# Side-chain replacements in a nanobody designed against RidA

The target is the bacterial enamine deaminase RidA.

Target sequence: MSNIIHKNPKTLFDPTPFAFAHATSTPDHGRYVFISGQSGGQDLKHSLSKDFRTQVQFALRNLETVLKEYDLKPDDVLKITVLIVDHNQEKLAIWTEEMHKTWKNNQFPASTLIPVPRLALNDMMVEVDAIAFMQE

Starting nanobody, numbered sequentially along the chain: QVQLQESGGGSVQAGGSLRLSCVASGSISSIFSMDWYRQAPGKQRELVAGILVLGVTYYGDFVKGRFTISRDNAKNTVYLQMDSLKPEDTAVYYCAALTLSDDGRAYTYWGHGTQVTVSS

The two are predicted to dock like this:
Amino acid sequence: MSNIIHKNPKTLFDPTPFAFAHATSTPDHGRYVFISGQSGGQDLKHSLSKDFRTQVQFALRNLETVLKEYDLKPDDVLKITVLIVDHNQEKLAIWTEEMHKTWKNNQFPASTLIPVPRLALNDMMVEVDAIAFMQE
Amino acid sequence: QVQLQESGGGSVQAGGSLRLSCVASGSISSIFSMDWYRQAPGKQRELVAGILVLGVTYYGDFVKGRFTISRDNAKNTVYLQMDSLKPEDTAVYYCAALTLSDDGRAYTYWGHGTQVTVSS
Repeated sequence: MSNIIHKNPKTLFDPTPFAFAHATSTPDHGRYVFISGQSGGQDLKHSLSKDFRTQVQFALRNLETVLKEYDLKPDDVLKITVLIVDHNQEKLAIWTEEMHKTWKNNQFPASTLIPVPRLALNDMMVEVDAIAFMQE
Repeated sequence: QVQLQESGGGSVQAGGSLRLSCVASGSISSIFSMDWYRQAPGKQRELVAGILVLGVTYYGDFVKGRFTISRDNAKNTVYLQMDSLKPEDTAVYYCAALTLSDDGRAYTYWGHGTQVTVSS
């Protein structure tokens, strides 16, 4: 069970359908883990699907792989930044559904989604970075 | 605009079951999620369950597997199957539709609510 505190003020709309929290905070002591943007790369050669949902699934899987190196889970993520090439409402729906599959308990990170014209490598469609917390 | 009509509420004994229905009409093609909320007297409204436009479901922590949300697209209807009901589940249950219009506007439409009463 994550020890991150989630705050969704009742005077703001409920962010749960959009798969984010208005704020997250930590207990008194622990270690922050700053995770570089994860692409939808499928393997060691950085193969990329032409399908947006598939790239999202691998980006979240790659995020989980990095978290596992610290014995952390998605529930330990405080904040993400999501970069989506040529963002639109269909991509928002796909992103949101994959987030719900990864954070099954509605304990979502704080989040900013940023539409971008291009990412670092050709054919990248999504990138997600994270700040996670490990309580000591 | 979206109009929502809940039905299926009522009184049951603890351990019993109820099935709530919510029929959506109007500009339903813009719906991003359909959700059930509940509000007991003197308490804040809280999320019970939701279903996203592409079919993924989610539940409030207190549900603990007792409720199941489902959707019938042909009837524009969302269901909440409530099993193993407890007196603490007594509340007015509201259907909500979160819409995203083509121009990026987000709105939440609410139904009028249906009462669920669970006796010990």

All structures and binding outcomes here come from a model, and none has been measured.

Trial 1. G104L, in CDR3, is computed to be favorable. The glycine only grazes target Q89, whereas the leucine packs against both H87 and Q89. The loop adjusts as well: binder L100 moves from target F18 to L92 and takes over from binder S101 in making a backbone hydrogen bond to target Q89. The gain probably comes from covering surface that glycine leaves open, perhaps helped by this rearrangement. The variant becomes the running best.

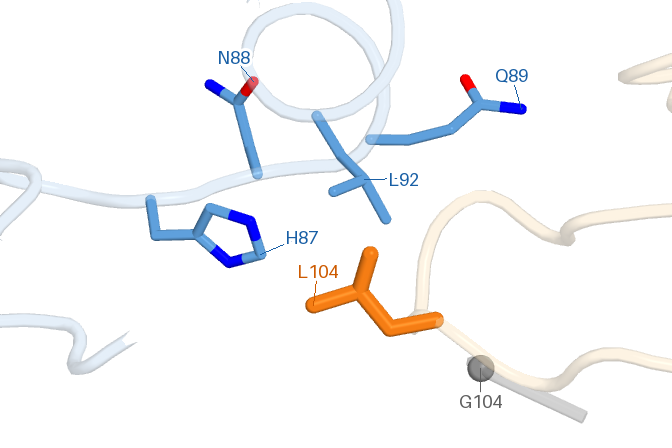
G104L beside target H87, N88, Q89 and L92, with the old residue in gray, the new one in orange and target residues in blue. Dashes in these pictures mark polar contacts in a single prediction; the text goes by what most predictions agree on, which may be fewer bonds.

Trial 2. With S101I, the nanobody is less likely to bind, by the model. The serine brushes target Q89, but the isoleucine finds no steady partner. Binder L100 and A106 pick up target F18, while L100 loses its hydrogen bond to target Q89 and its packing on L92, and binder L104 leaves target H87. Isoleucine seems to undo much of the loop's new arrangement, and the running best keeps its serine.

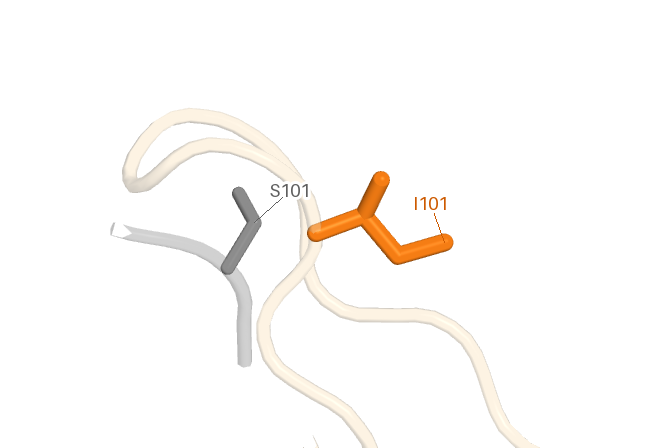
S101I, with the old binder laid onto the new pose and no target residue near enough to draw.

Trial 3. F32S, in CDR1, is predicted to be very harmful. The phenylalanine lies against target F18, L92, A93 and T96, a largely nonpolar patch well suited to an aromatic ring. With serine, the model cannot place the nanobody with confidence, so there are no new contacts to read. The ring is probably an anchor that a small polar side chain cannot replace, and F32 stays.

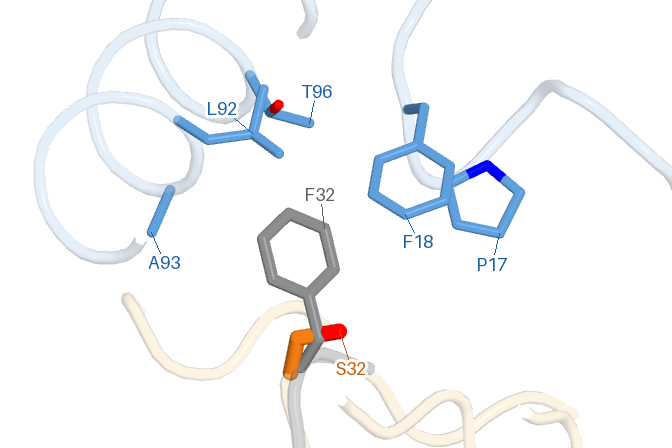
F32S laid onto the earlier design's pose, near target P17, F18, L92, A93 and T96.

Trial 4. For F32R/L54F, the predicted effect is strongly negative. In the running best, binder F32 covers the nonpolar patch and binder L54 rests on target A93, I94 and E97; the variant has no reliable pose. Putting a charge where the ring sat could be enough to explain this, although the bulkier residue at 54 may contribute. Neither replacement is kept.

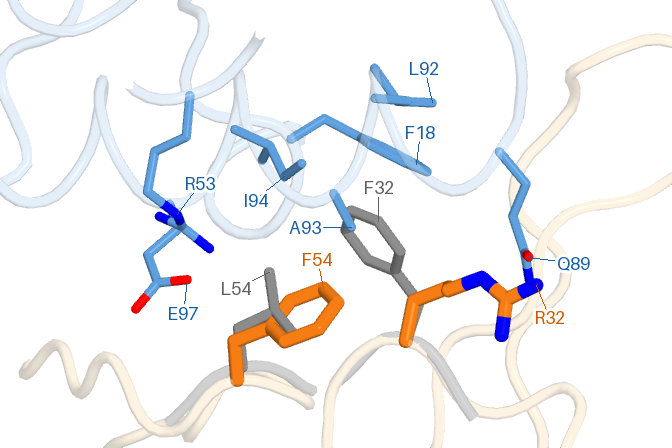
F32R/L54F laid onto the earlier design's pose, among target residues including F18, L92, A93, I94 and E97.

Trial 5. V56A/A106M makes the nanobody more likely to bind, by the model. Binder V56 packs on target E97, H100 and K101, whereas the alanine packs only on H100 and makes a backbone hydrogen bond to E97. At binder position 106, methionine settles against target F18, which alanine hardly reaches, and its flexible, sulfur-containing chain is a natural partner for that ring. Binder Y58 also gains target P17, and binder L52 loses target E97. Either replacement could supply the benefit, and both enter the running best.

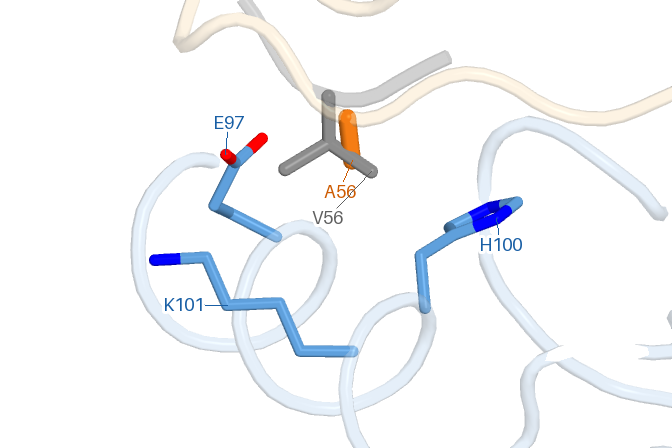
V56A beside target E97, H100 and K101.

Trial 6. S33F/L54V is computed to be highly unfavorable. Binder S33 sits at the very edge of target P17, and binder L54 covers target A93, I94 and E97, but once both are replaced the model finds no convincing placement. There may be no room for a ring at 33, or valine may be too short to reach the target helix from 54. The trial cannot separate these possibilities, and both are dropped.

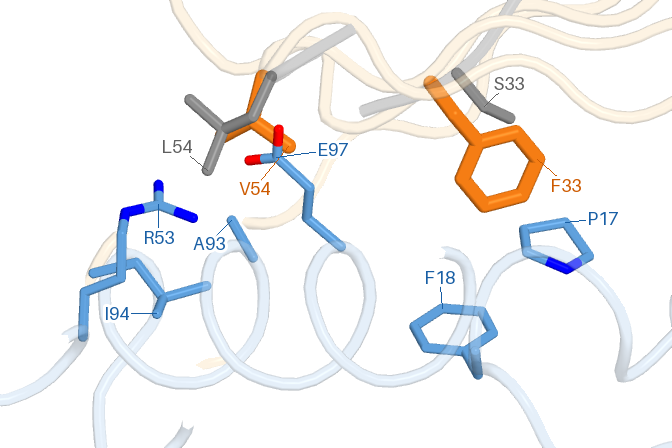
S33F/L54V with target P17, F18, R53, A93, I94 and E97.

Trial 7. The predicted effect of L98V/L104R is large and negative. Valine at 98 keeps target F18 but loses P17, and arginine at 104 makes no lasting contact where leucine packed on target H87 and Q89. Elsewhere, binder A56 loses target H100, while binder L52 and M106 gain target E97 and F13, respectively. Thinner packing at the two CDR3 positions is the likely cost, though its division between them is unknown. Both leucines stay.

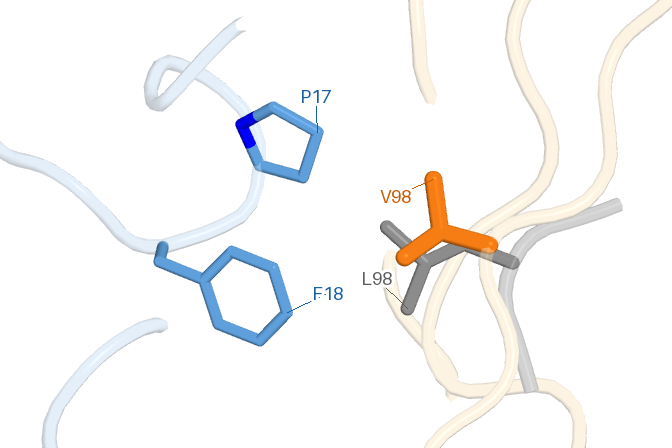
L98V next to target P17 and F18.

Trial 8. Y59V is predicted to be harmless, with no clear gain. Tyrosine and valine make the same backbone hydrogen bond to target N106, and a main-chain interaction plausibly depends little on which of these side chains is present. Binder A56 loses its packing on target H100 at no evident cost. The running best retains Y59.

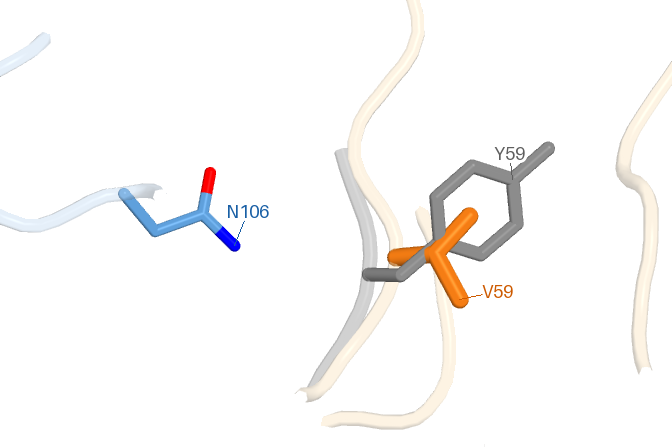
Y59V beside target N106.

Trial 9. L100I/S101P is computed to be about neutral. Like the leucine, isoleucine at 100 packs on target Q89 and makes the backbone hydrogen bond to it, but it trades target L92 for F18. Proline at 101 just brushes target Q89, as serine does. One nonpolar contact appears to stand in for another, and the pair is not carried forward.

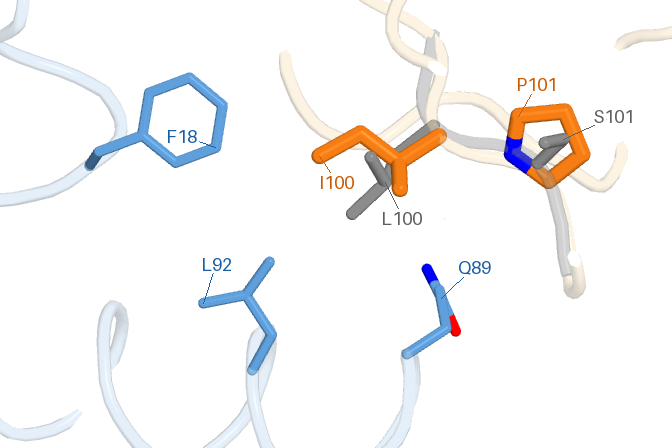
L100I/S101P with target F18, Q89 and L92.

Trial 10. S101T leaves the nanobody about as likely to bind, by the model. Both residues make only glancing contact with target Q89, and the other contacts hold. Threonine branches close to the backbone just as isoleucine does, so branching alone is unlikely to explain trial 2. The running best is unchanged.

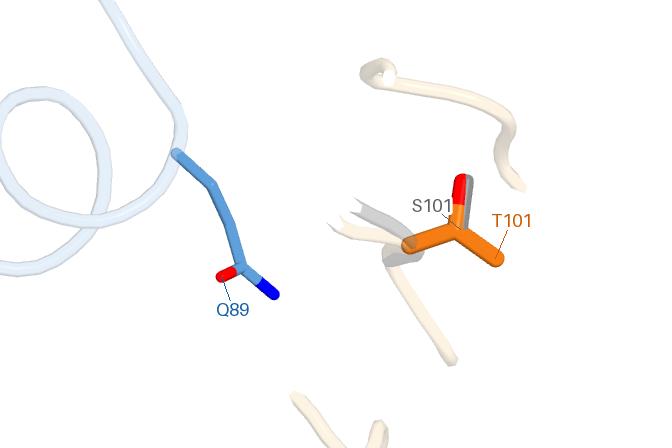
S101T near target Q89.

Trial 11. For F32K, the predicted effect is severely negative. The ring that packs on target F18, L92, A93 and T96 is gone, and no trustworthy pose emerges. Lysine has a long aliphatic stem, but it lacks a flat face and ends in a charge. Together with the serine and arginine variants, this suggests that the patch needs nonpolar bulk and that length is no substitute. F32 is retained.

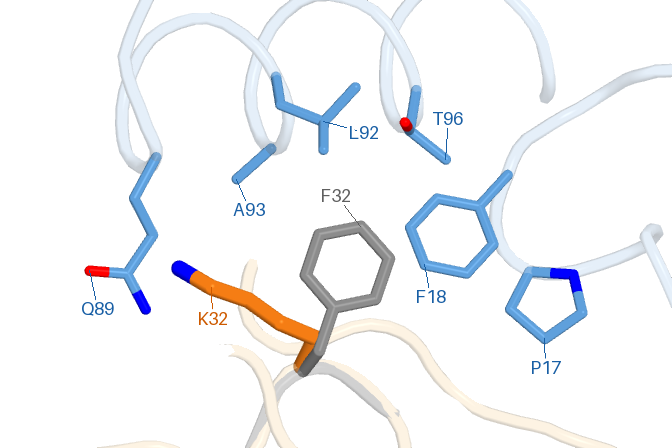
F32K among target P17, F18, Q89, L92, A93 and T96.

Trial 12. A56K/S101G is predicted to be harmful. Lysine at 56 packs on target E97, H100 and K101, but it lacks alanine's backbone hydrogen bond to E97 and forms no salt bridge in return. Binder L52 regains target E97, so the region looks much as it did with valine at 56. Glycine at 101 keeps the marginal contact with target Q89. The lost hydrogen bond or a looser CDR3 could be responsible, and neither replacement is kept.

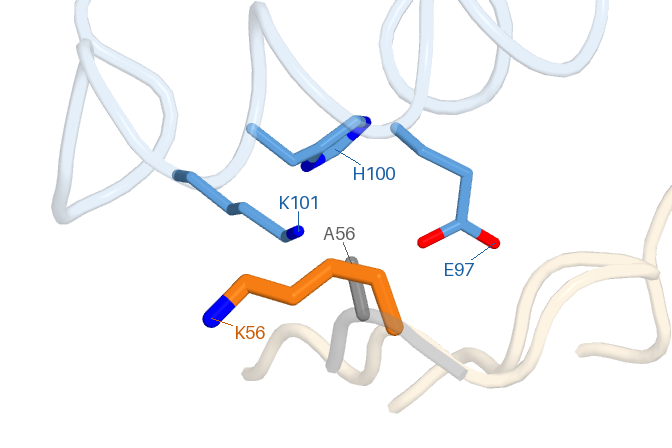
A56K beside target E97, H100 and K101.

Trial 13. With L52I/A56Y, the nanobody is far less likely to bind, by the model. Isoleucine at 52 keeps target H100 and gains E97 but gives up P17 and T96. Tyrosine at 56 packs on target H100 and K101, without the hydrogen bond to E97. The changes spread: binder F32 loses target L92, and binder L54 loses target A93 and I94. Binder E46 gains a salt bridge to target K10, and binder L47 and Y58 reach target D14 and N106, respectively. The nanobody seems to shift away from its central nonpolar contacts toward peripheral ones that do not compensate. The running best stands.

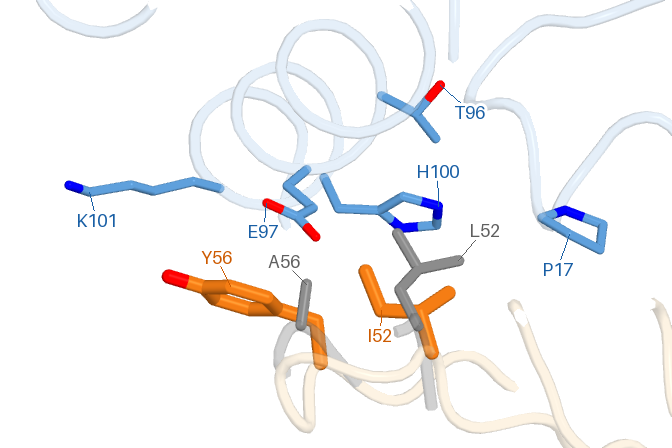
L52I/A56Y with target P17, T96, E97, H100 and K101.

Trial 14. D35T/S101D is predicted to be helpful. Before and after, binder position 35 only skims target P17 and position 101 only skims target Q89, although binder S33 now packs on P17. These contacts explain little. Removing a carboxylate near the nonpolar proline may help, but neither replacement is tested alone. Both join the running best.

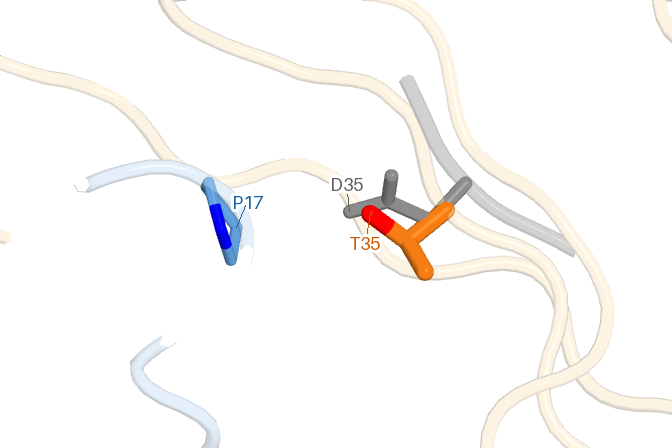
D35T near target P17.

Trial 15. Y58H/L104F is computed to be unfavorable. Histidine at 58 keeps target T16 and H100 but exchanges P17 for N106, and binder Y37 loses its packing on target D14. Binder L104 by now lies against target H87, N88 and Q89, and phenylalanine keeps these while adding L92. Wider contact evidently does not ensure a better prediction: the smaller ring at 58 or a poorer fit at 104 may outweigh it. The pair is set aside.

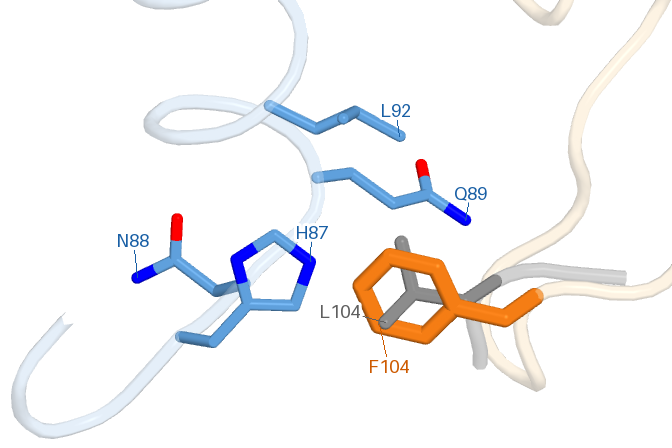
L104F beside target H87, N88, Q89 and L92.

Trial 16. L98I/L104E has a strongly negative predicted effect. Isoleucine at 98 preserves the packing on target P17 and F18, whereas glutamate at 104 holds only target Q89 and loses H87 and N88. The visible loss is at 104, where a carboxylate would be costly to shield from water, but the changed shape at 98 could also matter. The running best keeps both leucines.

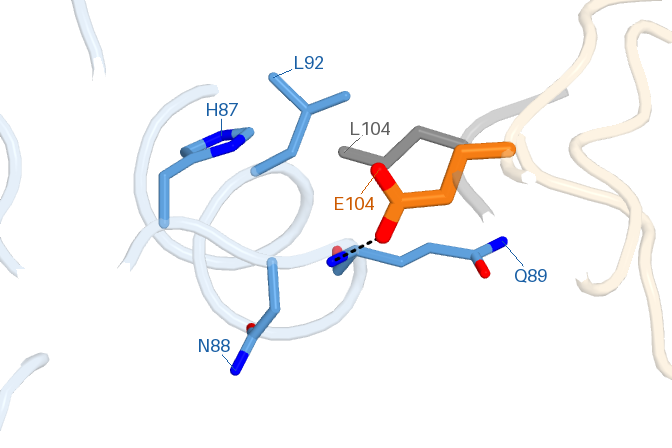
L104E beside target H87, N88, Q89 and L92.

Trial 17. L104G makes the nanobody less likely to bind, by the model. Packing on target H87, N88 and Q89 shrinks to a light touch on Q89, and the backbone hydrogen bond to that residue passes from binder L100 to D101. Binder Y37 and L47 also lose their packing on target D14 and T16, respectively. This reverses trial 1 in a different background and supports a contribution from the leucine itself, which stays.

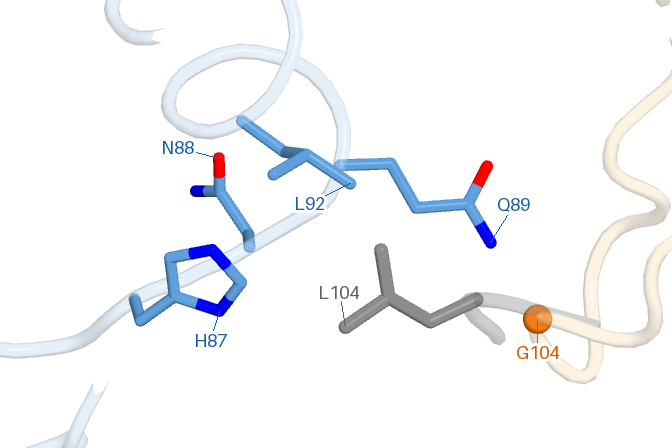
L104G beside target H87, N88, Q89 and L92.

The best design overall is the one from trial 14, carrying D35T/V56A/S101D/G104L/A106M. By the model, it is far more likely to bind than the starting nanobody, and its interface is predicted with confidence.

Final sequence: QVQLQESGGGSVQAGGSLRLSCVASGSISSIFSMTWYRQAPGKQRELVAGILVLGATYYGDFVKGRFTISRDNAKNTVYLQMDSLKPEDTAVYYCAALTLDDDLRMYTYWGHGTQVTVSS

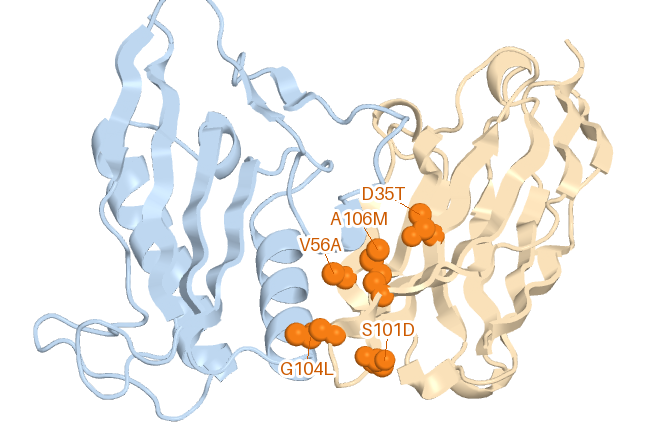
The whole final complex, with the target in pale blue, the binder in pale orange and the side chains that differ from the start as orange spheres.

Against RidA, the predictions favor nonpolar packing over target P17 and F18 and the neighboring helix face at L92, A93 and T96. The clearest requirement is phenylalanine at binder position 32, where every polar or charged replacement tried leaves no dependable pose. Leucine at binder 104, against target H87, N88 and Q89, is also directly supported, since it outperforms glycine in both backgrounds.

Around these, the predictions favor keeping binder L52, L54, Y58 and L98, with a small residue at 56 that allows the backbone hydrogen bond to target E97 and a methionine at 106 that reaches target F18. Binder T35 and D101 are favored together. All of these preferences rest on paired replacements, so each is less certain individually. There is more latitude at binder 59 and 100, where the alternatives tried preserve the backbone hydrogen bonds to target N106 and Q89, and at 101, although isoleucine is disfavored there.

The predictions argue most firmly against small polar or charged residues at binder 32 and against losing the side chain at 104. More tentatively, they disfavor charge at 104, bulk at 33 or 56, and valine or isoleucine in place of the leucines at 52, 54 and 98.